# A minibinder against a bacterial DUF6194 domain-containing protein

An arginine on a loop of the target, a bacterial DUF6194 domain-containing protein, met two helices of the starting 68-residue minibinder at once. Beside it lay a patch of leucine and aromatic side chains. All structures and outcomes described here were predicted by computation, and none was measured in an experiment.

Target sequence: MMKQVDFEAFIMGLPNVQREENFGYSLFFVGDDRSLPFVTIIDSDNDYDNVSNLNRKDVFRLNIGVSKETFNNLITGPLDGDIDYSVLNVFLPHPHYSRQHFVCILNPDGENVEKTKQLIVEAHSIAEERLHRKDRS

Starting binder: SDEEEIKELFERIEEFFESGNYPYEEAKELLKEVKEMRKKYSHYVVFRVGASLYIEELEELLKELESQ

Co-folded model of the target and the binder:
């Protein structure tokens, strides 16, 4: 089982990653533009984000910005049902940013550890591409 | 609270996208408003990130409308 610190180390090992801690989130950005993180991690509830019951010991949620194609392949159930955002080791649409293709998972385990790493790498590539578009203008 | 204005704007943007009717001038106004709101509330990460995602979405929509 990978712990939160292990995921953070993996993310920081990717090229040109900057980390910010803000309002209980660990936010990860490519380059110096702090407007759009490609991954965030949260380990405690707050007034704006409390659906996952994160005040359980060693529970954390990864939030990952993937492509539309990946989101649609990964998230196959109805988006408007009653989703239990407190369940561990299940890929879910992000509670607030699903239309923007964020997915989330609490405490990835088993085969989902490698899948989570793959999604993080994809999110990083999307953010790199976004940064390169800014440089060309 | 002061935070209600950005929450209300986010709600308006959600209603705009749910409507299925995307008037060009309304999309431009929403983009302008959400950029201003992001500046005002950028110290609150939830609002900074949320606003940034709406900006990306509105910019993509405006490109599509301008190409028609």
């Amino acid at each position: 089982m990978m712990k939160q610190v292990d995921f953070e180390a993996f993310i920081m090992g990717l090229p040109n990653v900057q980390r910010e801690e803000n309002f209980g989130y660990s936010l990860f950005f490519v380059g110096d533009d702090r407007s759009l993180p490609f991954v965030t991690i949260i380990d405690s509830d707050n007034d704006y984000d409390n659906v996952s019951n994160l005040n359980r010991k060693d529970v954390f949620r990864l939030n990952i910005g993937v492509s539309k194609e990946t989101f649609n392949n990964l998230i196959t159930g109805p988006l408007d049902g009653d989703i239990d955002y407190s369940v561990l080791n299940v890929f879910l649409p992000h509670p607030h940013y699903s239309r923007q293709h964020f997915v989330c998972i609490l405490n990835p385990d088993g085969e989902n550890v490698e899948k989570t790493k793959q999604l993080i790498v994809e999110a990083h590539s999307i953010a790199e591409e976004r940064l390169h578009r800014k440089d060309r203008s | 609270s002061d935070e209600e204005e950005i929450k209300e704007l986010f709600e308006r943007i959600e209603e705009f996208f749910e409507s299925g009717n995307y008037p060009y001038e309304e999309a431009k106004e929403l983009l302008k408003e959400v950029k201003e709101m992001r500046k005002k509330y950028s110290h609150y990460v939830v609002f900074r990130v949320g606003a940034s995602l709406y900006i990306e979405e509105l910019e993509e929509l405006l490109k599509e409308l301008e190409s028609q």

That arginine, R99, touched E14 and F17 in the binder's first helix and E57 in its third. The third helix also set L53 against the target's L36, Y97, Q100 and F102, and V45 against the target's strand residues N22 and L27. A script chose the mutations, making each mutant from the best design so far.

## Along the first and third helices

The first mutant combined K7R, H43N and E56L, and the predicted effect was neutral. In the first helix, R7 added a hydrogen bond to the target's Y48, while loop position 43 still only grazed the target's N22. In the third helix, L56 stayed against the target's L36 and R130 but gave up the salt bridge to R130. The starting design was kept.

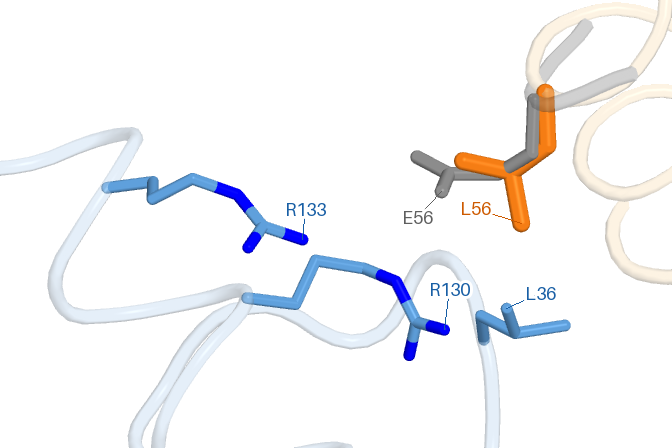
E56L beside target L36, R130 and R133, with the old side chain gray, the new one orange and target residues blue. Each close-up shows one of several predicted models, with close polar atoms joined by dashes; only those that persist from model to model count as bonds in the text.

E3W, K7R and L53G together had a negative predicted effect. The binder could not be placed reliably, so there were no new contacts to read. Glycine removed the side chain that had filled the hydrophobic patch and tends to loosen helices, making it a likely cause, although E3W also replaced a hydrogen-bond partner of the target's Y48.

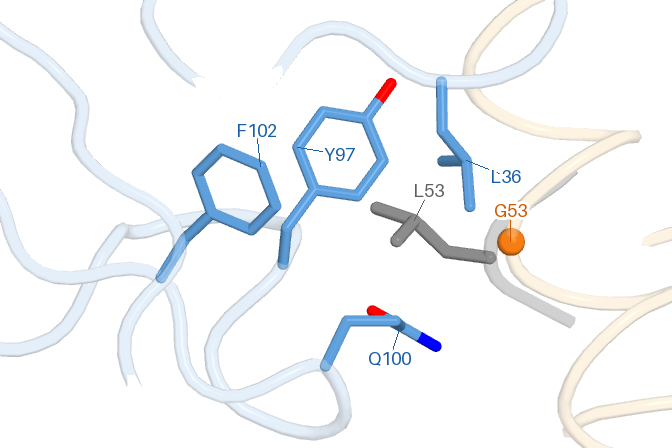
L53G with target L36, Y97, Q100 and F102.

Pairing K7V with V46L left the prediction essentially unchanged. V7 lost touch with the target's Y48, whereas L46, early in the third helix, reached beyond the target's F23 to Y25 and Y48. Loss and gain may have cancelled, and neither mutation was retained.

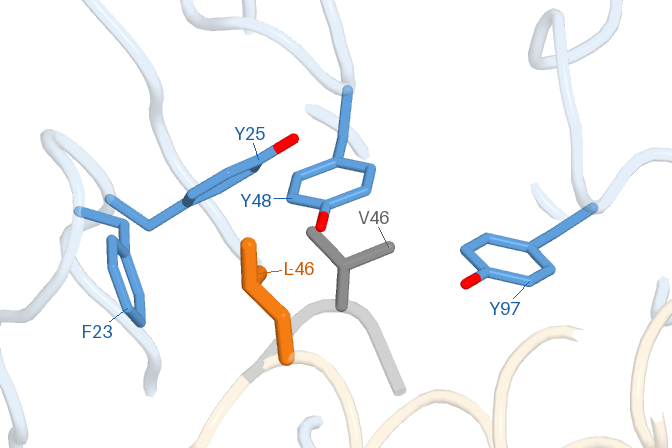
V46L among target F23, Y25, Y48 and Y97.

## Around the target's R99 loop

For E14D with Y54R, the predicted effect was positive, and this became the best design so far. The shorter D14 kept the salt bridge to the target's R99. Position 54 in the third helix went from brushing the target's R99 and Q100 to brushing its Y97. Elsewhere, binder V45 and V49 gained packing against target E20 and F29, respectively. The helix may have seated better, but neither mutation could be credited alone.

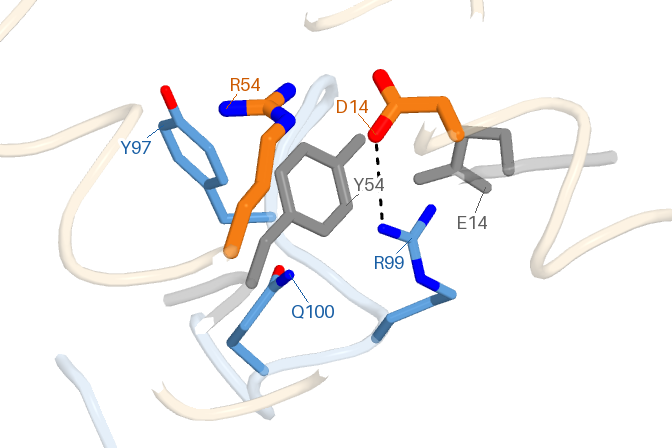
E14D and Y54R near target Y97, R99 and Q100.

The mutant carrying E3S, L53R and E57V had a strongly negative predicted effect and yielded no trustworthy pose. Binder E3 had hardly engaged the target's Y48, so the other mutations seemed likelier causes. Arginine brought a charge to the position facing the hydrophobic patch, and valine could not reproduce the polar bonds from E57 to the target's R99 and Q100.

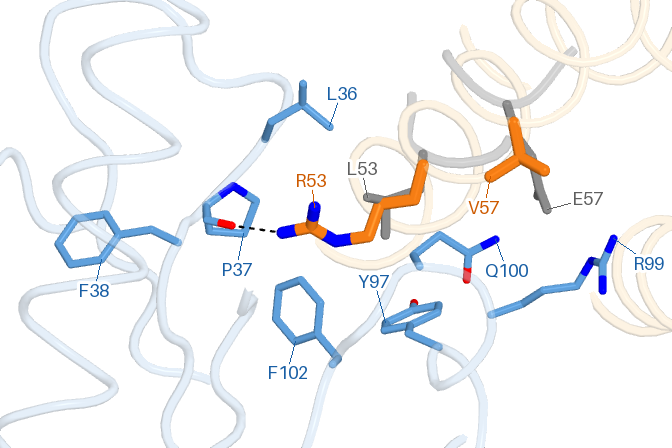
L53R and E57V with target L36, Y97, R99, Q100 and F102.

F17L, in the first helix, was positive in its predicted effect and was carried forward. Phenylalanine had rested against the target's R99, whereas leucine made no lasting contact. The binder shifted: its E11 formed a salt bridge with R99, D14 packed against the same arginine, and E3 settled on the target's Y48, while some third-helix contacts lapsed. Removing the bulky ring plausibly gave the acidic side chains better access to R99.

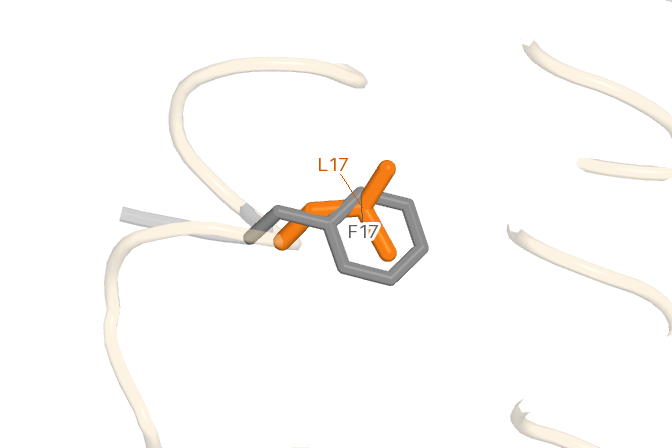
F17L, with the old binder laid onto the new pose and no target residue near enough to draw.

With E11D and E57Y, the predicted effect was strongly negative. No dependable pose emerged. Aspartate may have been too short to keep the salt bridge to the target's R99, or tyrosine too bulky where E57 had hydrogen-bonded to the target's Q100.

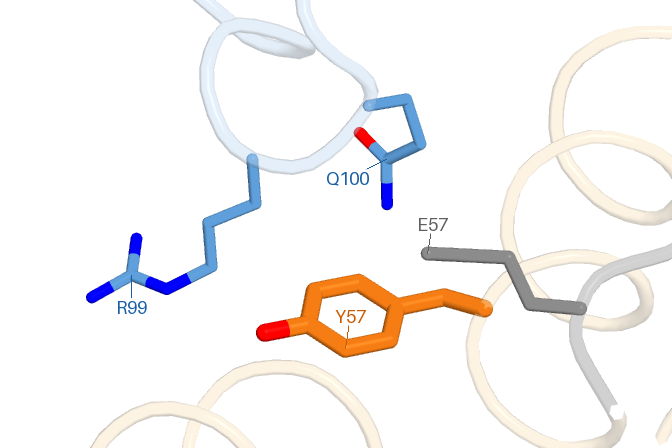
E57Y beside target R99 and Q100.

## The third helix's hydrophobic face and its neighbours

E18D and V46N produced a large negative predicted effect. In the first helix, D18 kept the salt bridge to the target's R99 but no longer packed against it. In the shifted pose, binder V46 had nestled against the target's Y48, H96 and Y97, and asparagine kept only the backbone hydrogen bond to Y97. A polar amide probably suited these rings poorly. The salt bridge from binder E11 to R99 also disappeared.

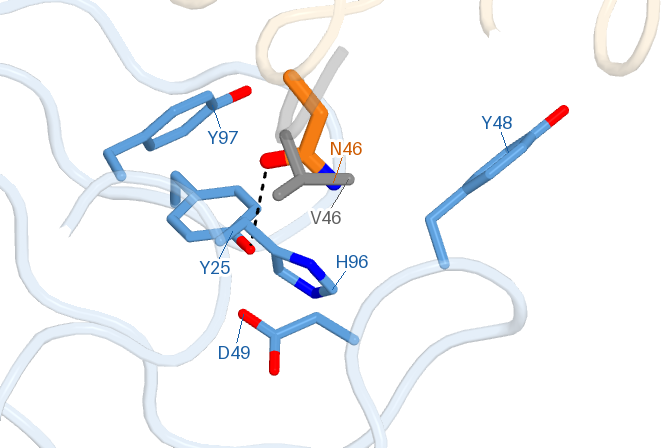
V46N among target Y25, Y48, D49, H96 and Y97.

Next came D14Q, E15N and L53F, whose predicted effect was strongly negative. Q14 only skimmed the target's R99 and lost the hydrogen bond to Q100, and position 15, already marginal, fell out of contact. F53 still occupied the patch and also reached the target's P37, but the pose moved, and binder E11 and E18 lost their salt bridges to R99. Either the larger ring or the lost negative charges could have been responsible.

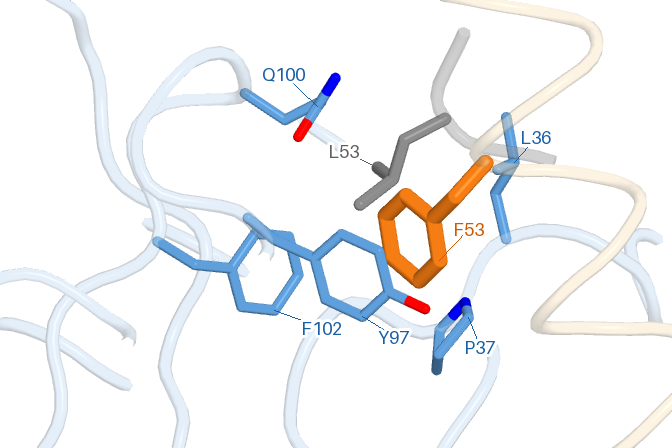
L53F against target L36, P37, Y97, Q100 and F102.

The predicted effect of E18D, Y44I and V45I was neutral, and they were not adopted. D18 again paired with the target's R99, I44 in the loop took over tyrosine's packing against the target's Y48, and I45 added the target's F23 to valine's contacts. Since E18D and the loss of binder E11's salt bridge were tolerated here, V46N looked the likelier problem in the earlier pair.

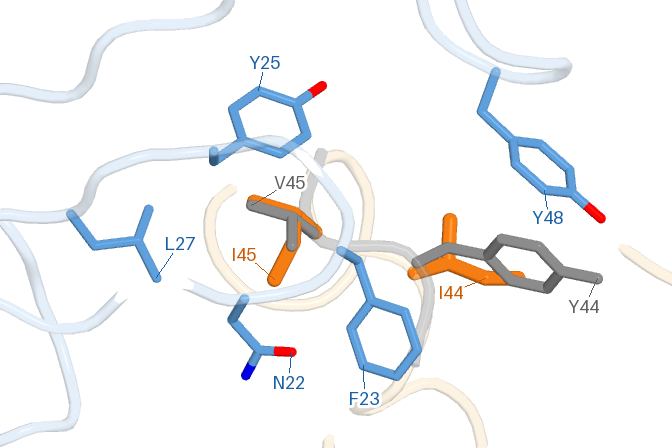
V45I and Y44I with target N22, F23, Y25, L27 and Y48.

E57Q on its own had a strongly negative predicted effect. The local contacts did not explain this, since glutamine kept the hydrogen bond to the target's Q100 and added one to the backbone of R99. Farther off, binder Y44 and V46 came away from the target's Y48, and V46 from its H96, which may have mattered more.

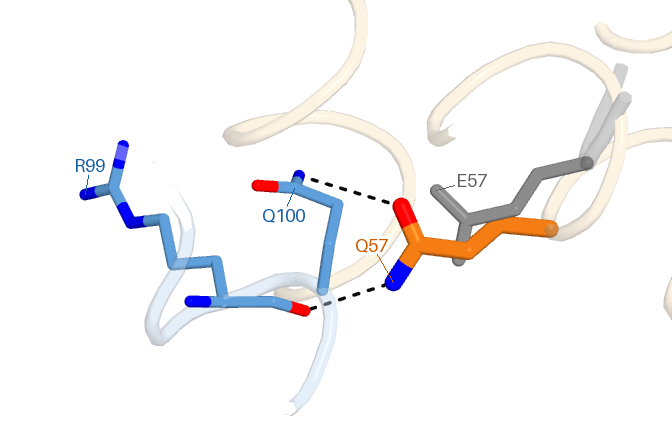
E57Q next to target R99 and Q100.

For V45T, the predicted effect was negative. Threonine, similar to valine in shape, stayed against the target's Y25 and L27 but traded packing on N22 for hydrogen bonds. These perhaps failed to repay the cost of taking a hydroxyl out of water.

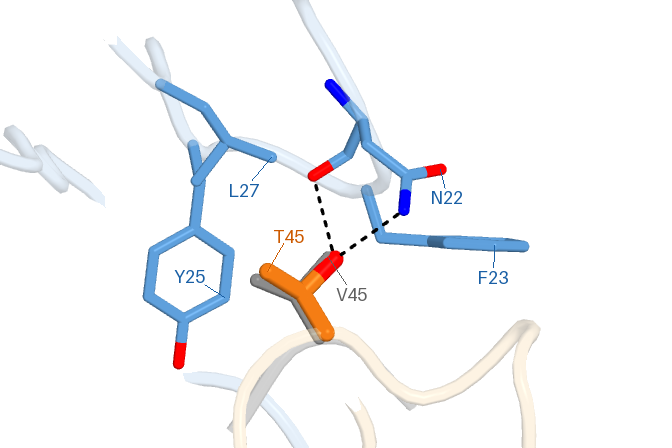
V45T with target N22, F23, Y25 and L27.

Combining D14L and L53Y gave a strongly negative predicted effect. L14 lost aspartate's contacts with the target's R99 and Q100. Y53 kept leucine's partners, but the binder shifted and its E11 lost the salt bridge to R99. As before, an aromatic at 53 came with loss of the acid at 14, so their effects could not be separated.

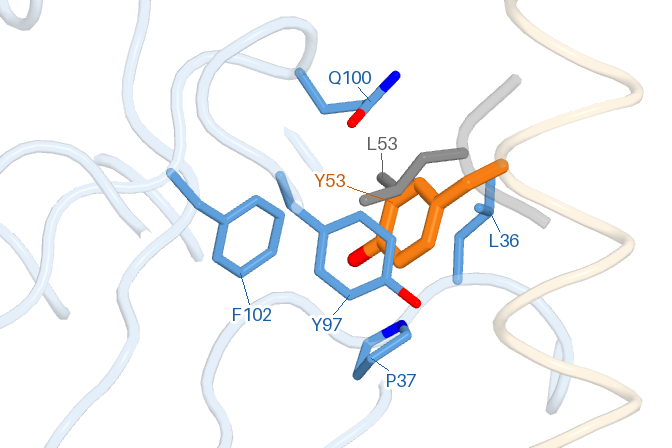
L53Y against target L36, P37, Y97, Q100 and F102.

## The target's Q100 and the binder's loop

D14P with R54L was strongly negative in its predicted effect. Neither new side chain held a contact with the target. D14 and R54 had both hydrogen-bonded to the target's Q100, and R54 also to the backbone of its H96, bonds that nonpolar side chains cannot make. Proline may also have distorted the first helix, where E3, E11 and E18 all lost contacts.

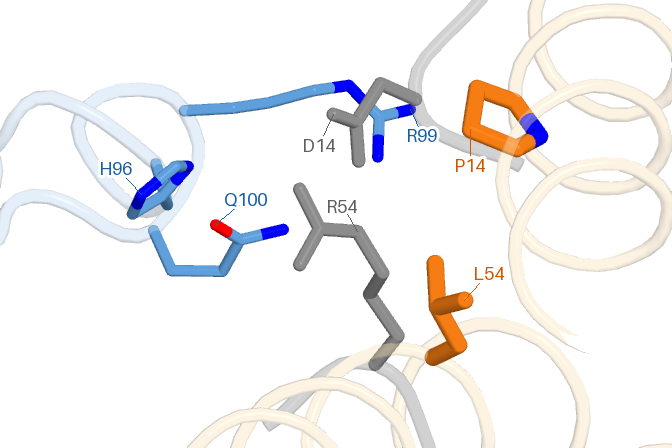
D14P and R54L near target H96, R99 and Q100.

H43Y had no appreciable predicted effect and was set aside. Tyrosine reached from the binder's loop to the target's F23, where histidine had made no stable contact, but this packing apparently added little.

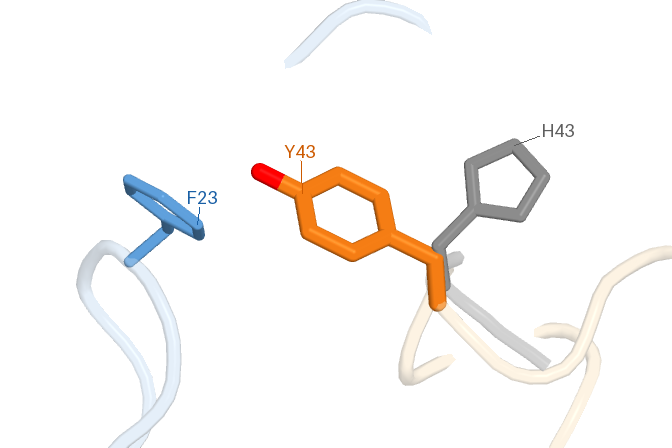
H43Y beside target F23.

When H43Y, Y44I and E57Q were made together, the predicted effect was positive, giving a new best design so far. Y43 made no persistent contact, I44 preserved the packing against the target's Y48, and Q57 hydrogen-bonded to the target's R99 backbone and to Q100, now packing against Q100 too. In contrast to E57Q alone, binder V46 kept its contacts. The altered loop may have let the binder accommodate glutamine, though the share of each loop mutation was unresolved.

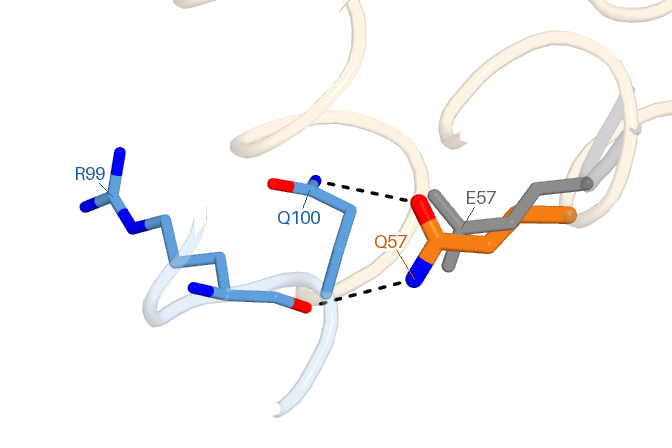
E57Q in the triple mutant, with target R99 and Q100.

## Beside the target's S35 and L36

V45M, L53H and Q57I had a large negative predicted effect. M45 added packing against the target's L27, and H53 touched the same residues as leucine, though with a more polar ring. I57 could not make glutamine's hydrogen bonds and scarcely reached the target's Q100, while binder E11 and D14 lost contacts with that loop. Mismatched polarity at 53 and 57 was a plausible cause.

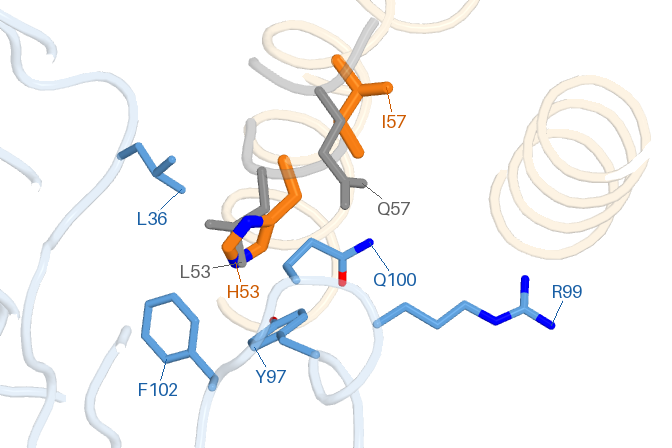
L53H and Q57I with target L36, Y97, R99, Q100 and F102.

The predicted effect of S52M was negative. This third-helix serine had hydrogen-bonded to the backbone of the target's S35, whereas methionine merely lay against that residue, suggesting that a small hydroxyl suited the spot better.

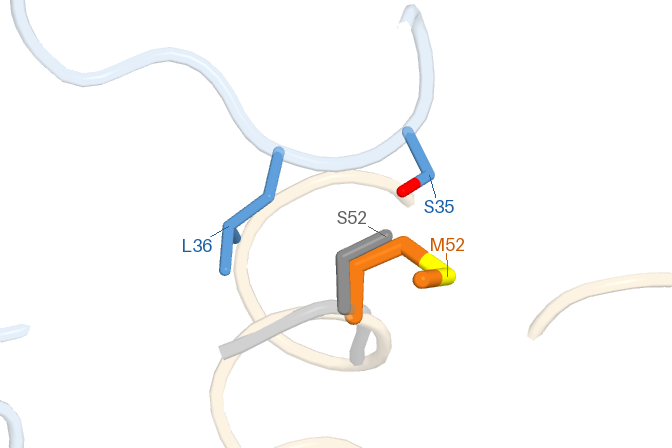
S52M beside target S35 and L36.

## What the target wants from a binder

The best design overall carried E14D, F17L, H43Y, Y44I, Y54R and E57Q. Its interface was modelled with confidence, and the predicted effect relative to the start was strongly positive.

Final binder: SDEEEIKELFERIDEFLESGNYPYEEAKELLKEVKEMRKKYSYIVVFRVGASLRIEQLEELLKELESQ

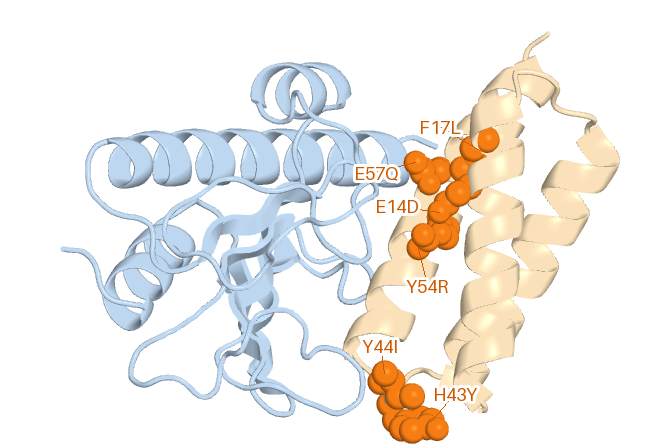
The whole final complex, with the target pale blue, the binder pale orange and side chains that differ from the start as orange spheres.

The predictions favored leucine at binder position 53, against the target's L36, Y97, Q100 and F102. Every mutant with glycine, arginine, histidine or a larger aromatic there fared worse, although each carried other mutations. They also favored aliphatic side chains at 45 and 46 over the polar ones tried, and serine over methionine at 52.

Around the target's R99, the favored binder offered acids at 11, 14 and 18, with leucine in place of phenylalanine at 17. The target's Q100 was best served by hydrogen-bonding partners at 14, 54 and 57, and mutants with nonpolar residues there were disfavored. Binder R48 paired with the target's E20, and binder E56 and E60 with its basic helix around R133, though the value of these salt bridges was not established. Glutamine at 57 was favored only alongside the changed loop, with packing against the target's Y48 intact, so added hydrogen bonds alone were a poor guide to predicted binding.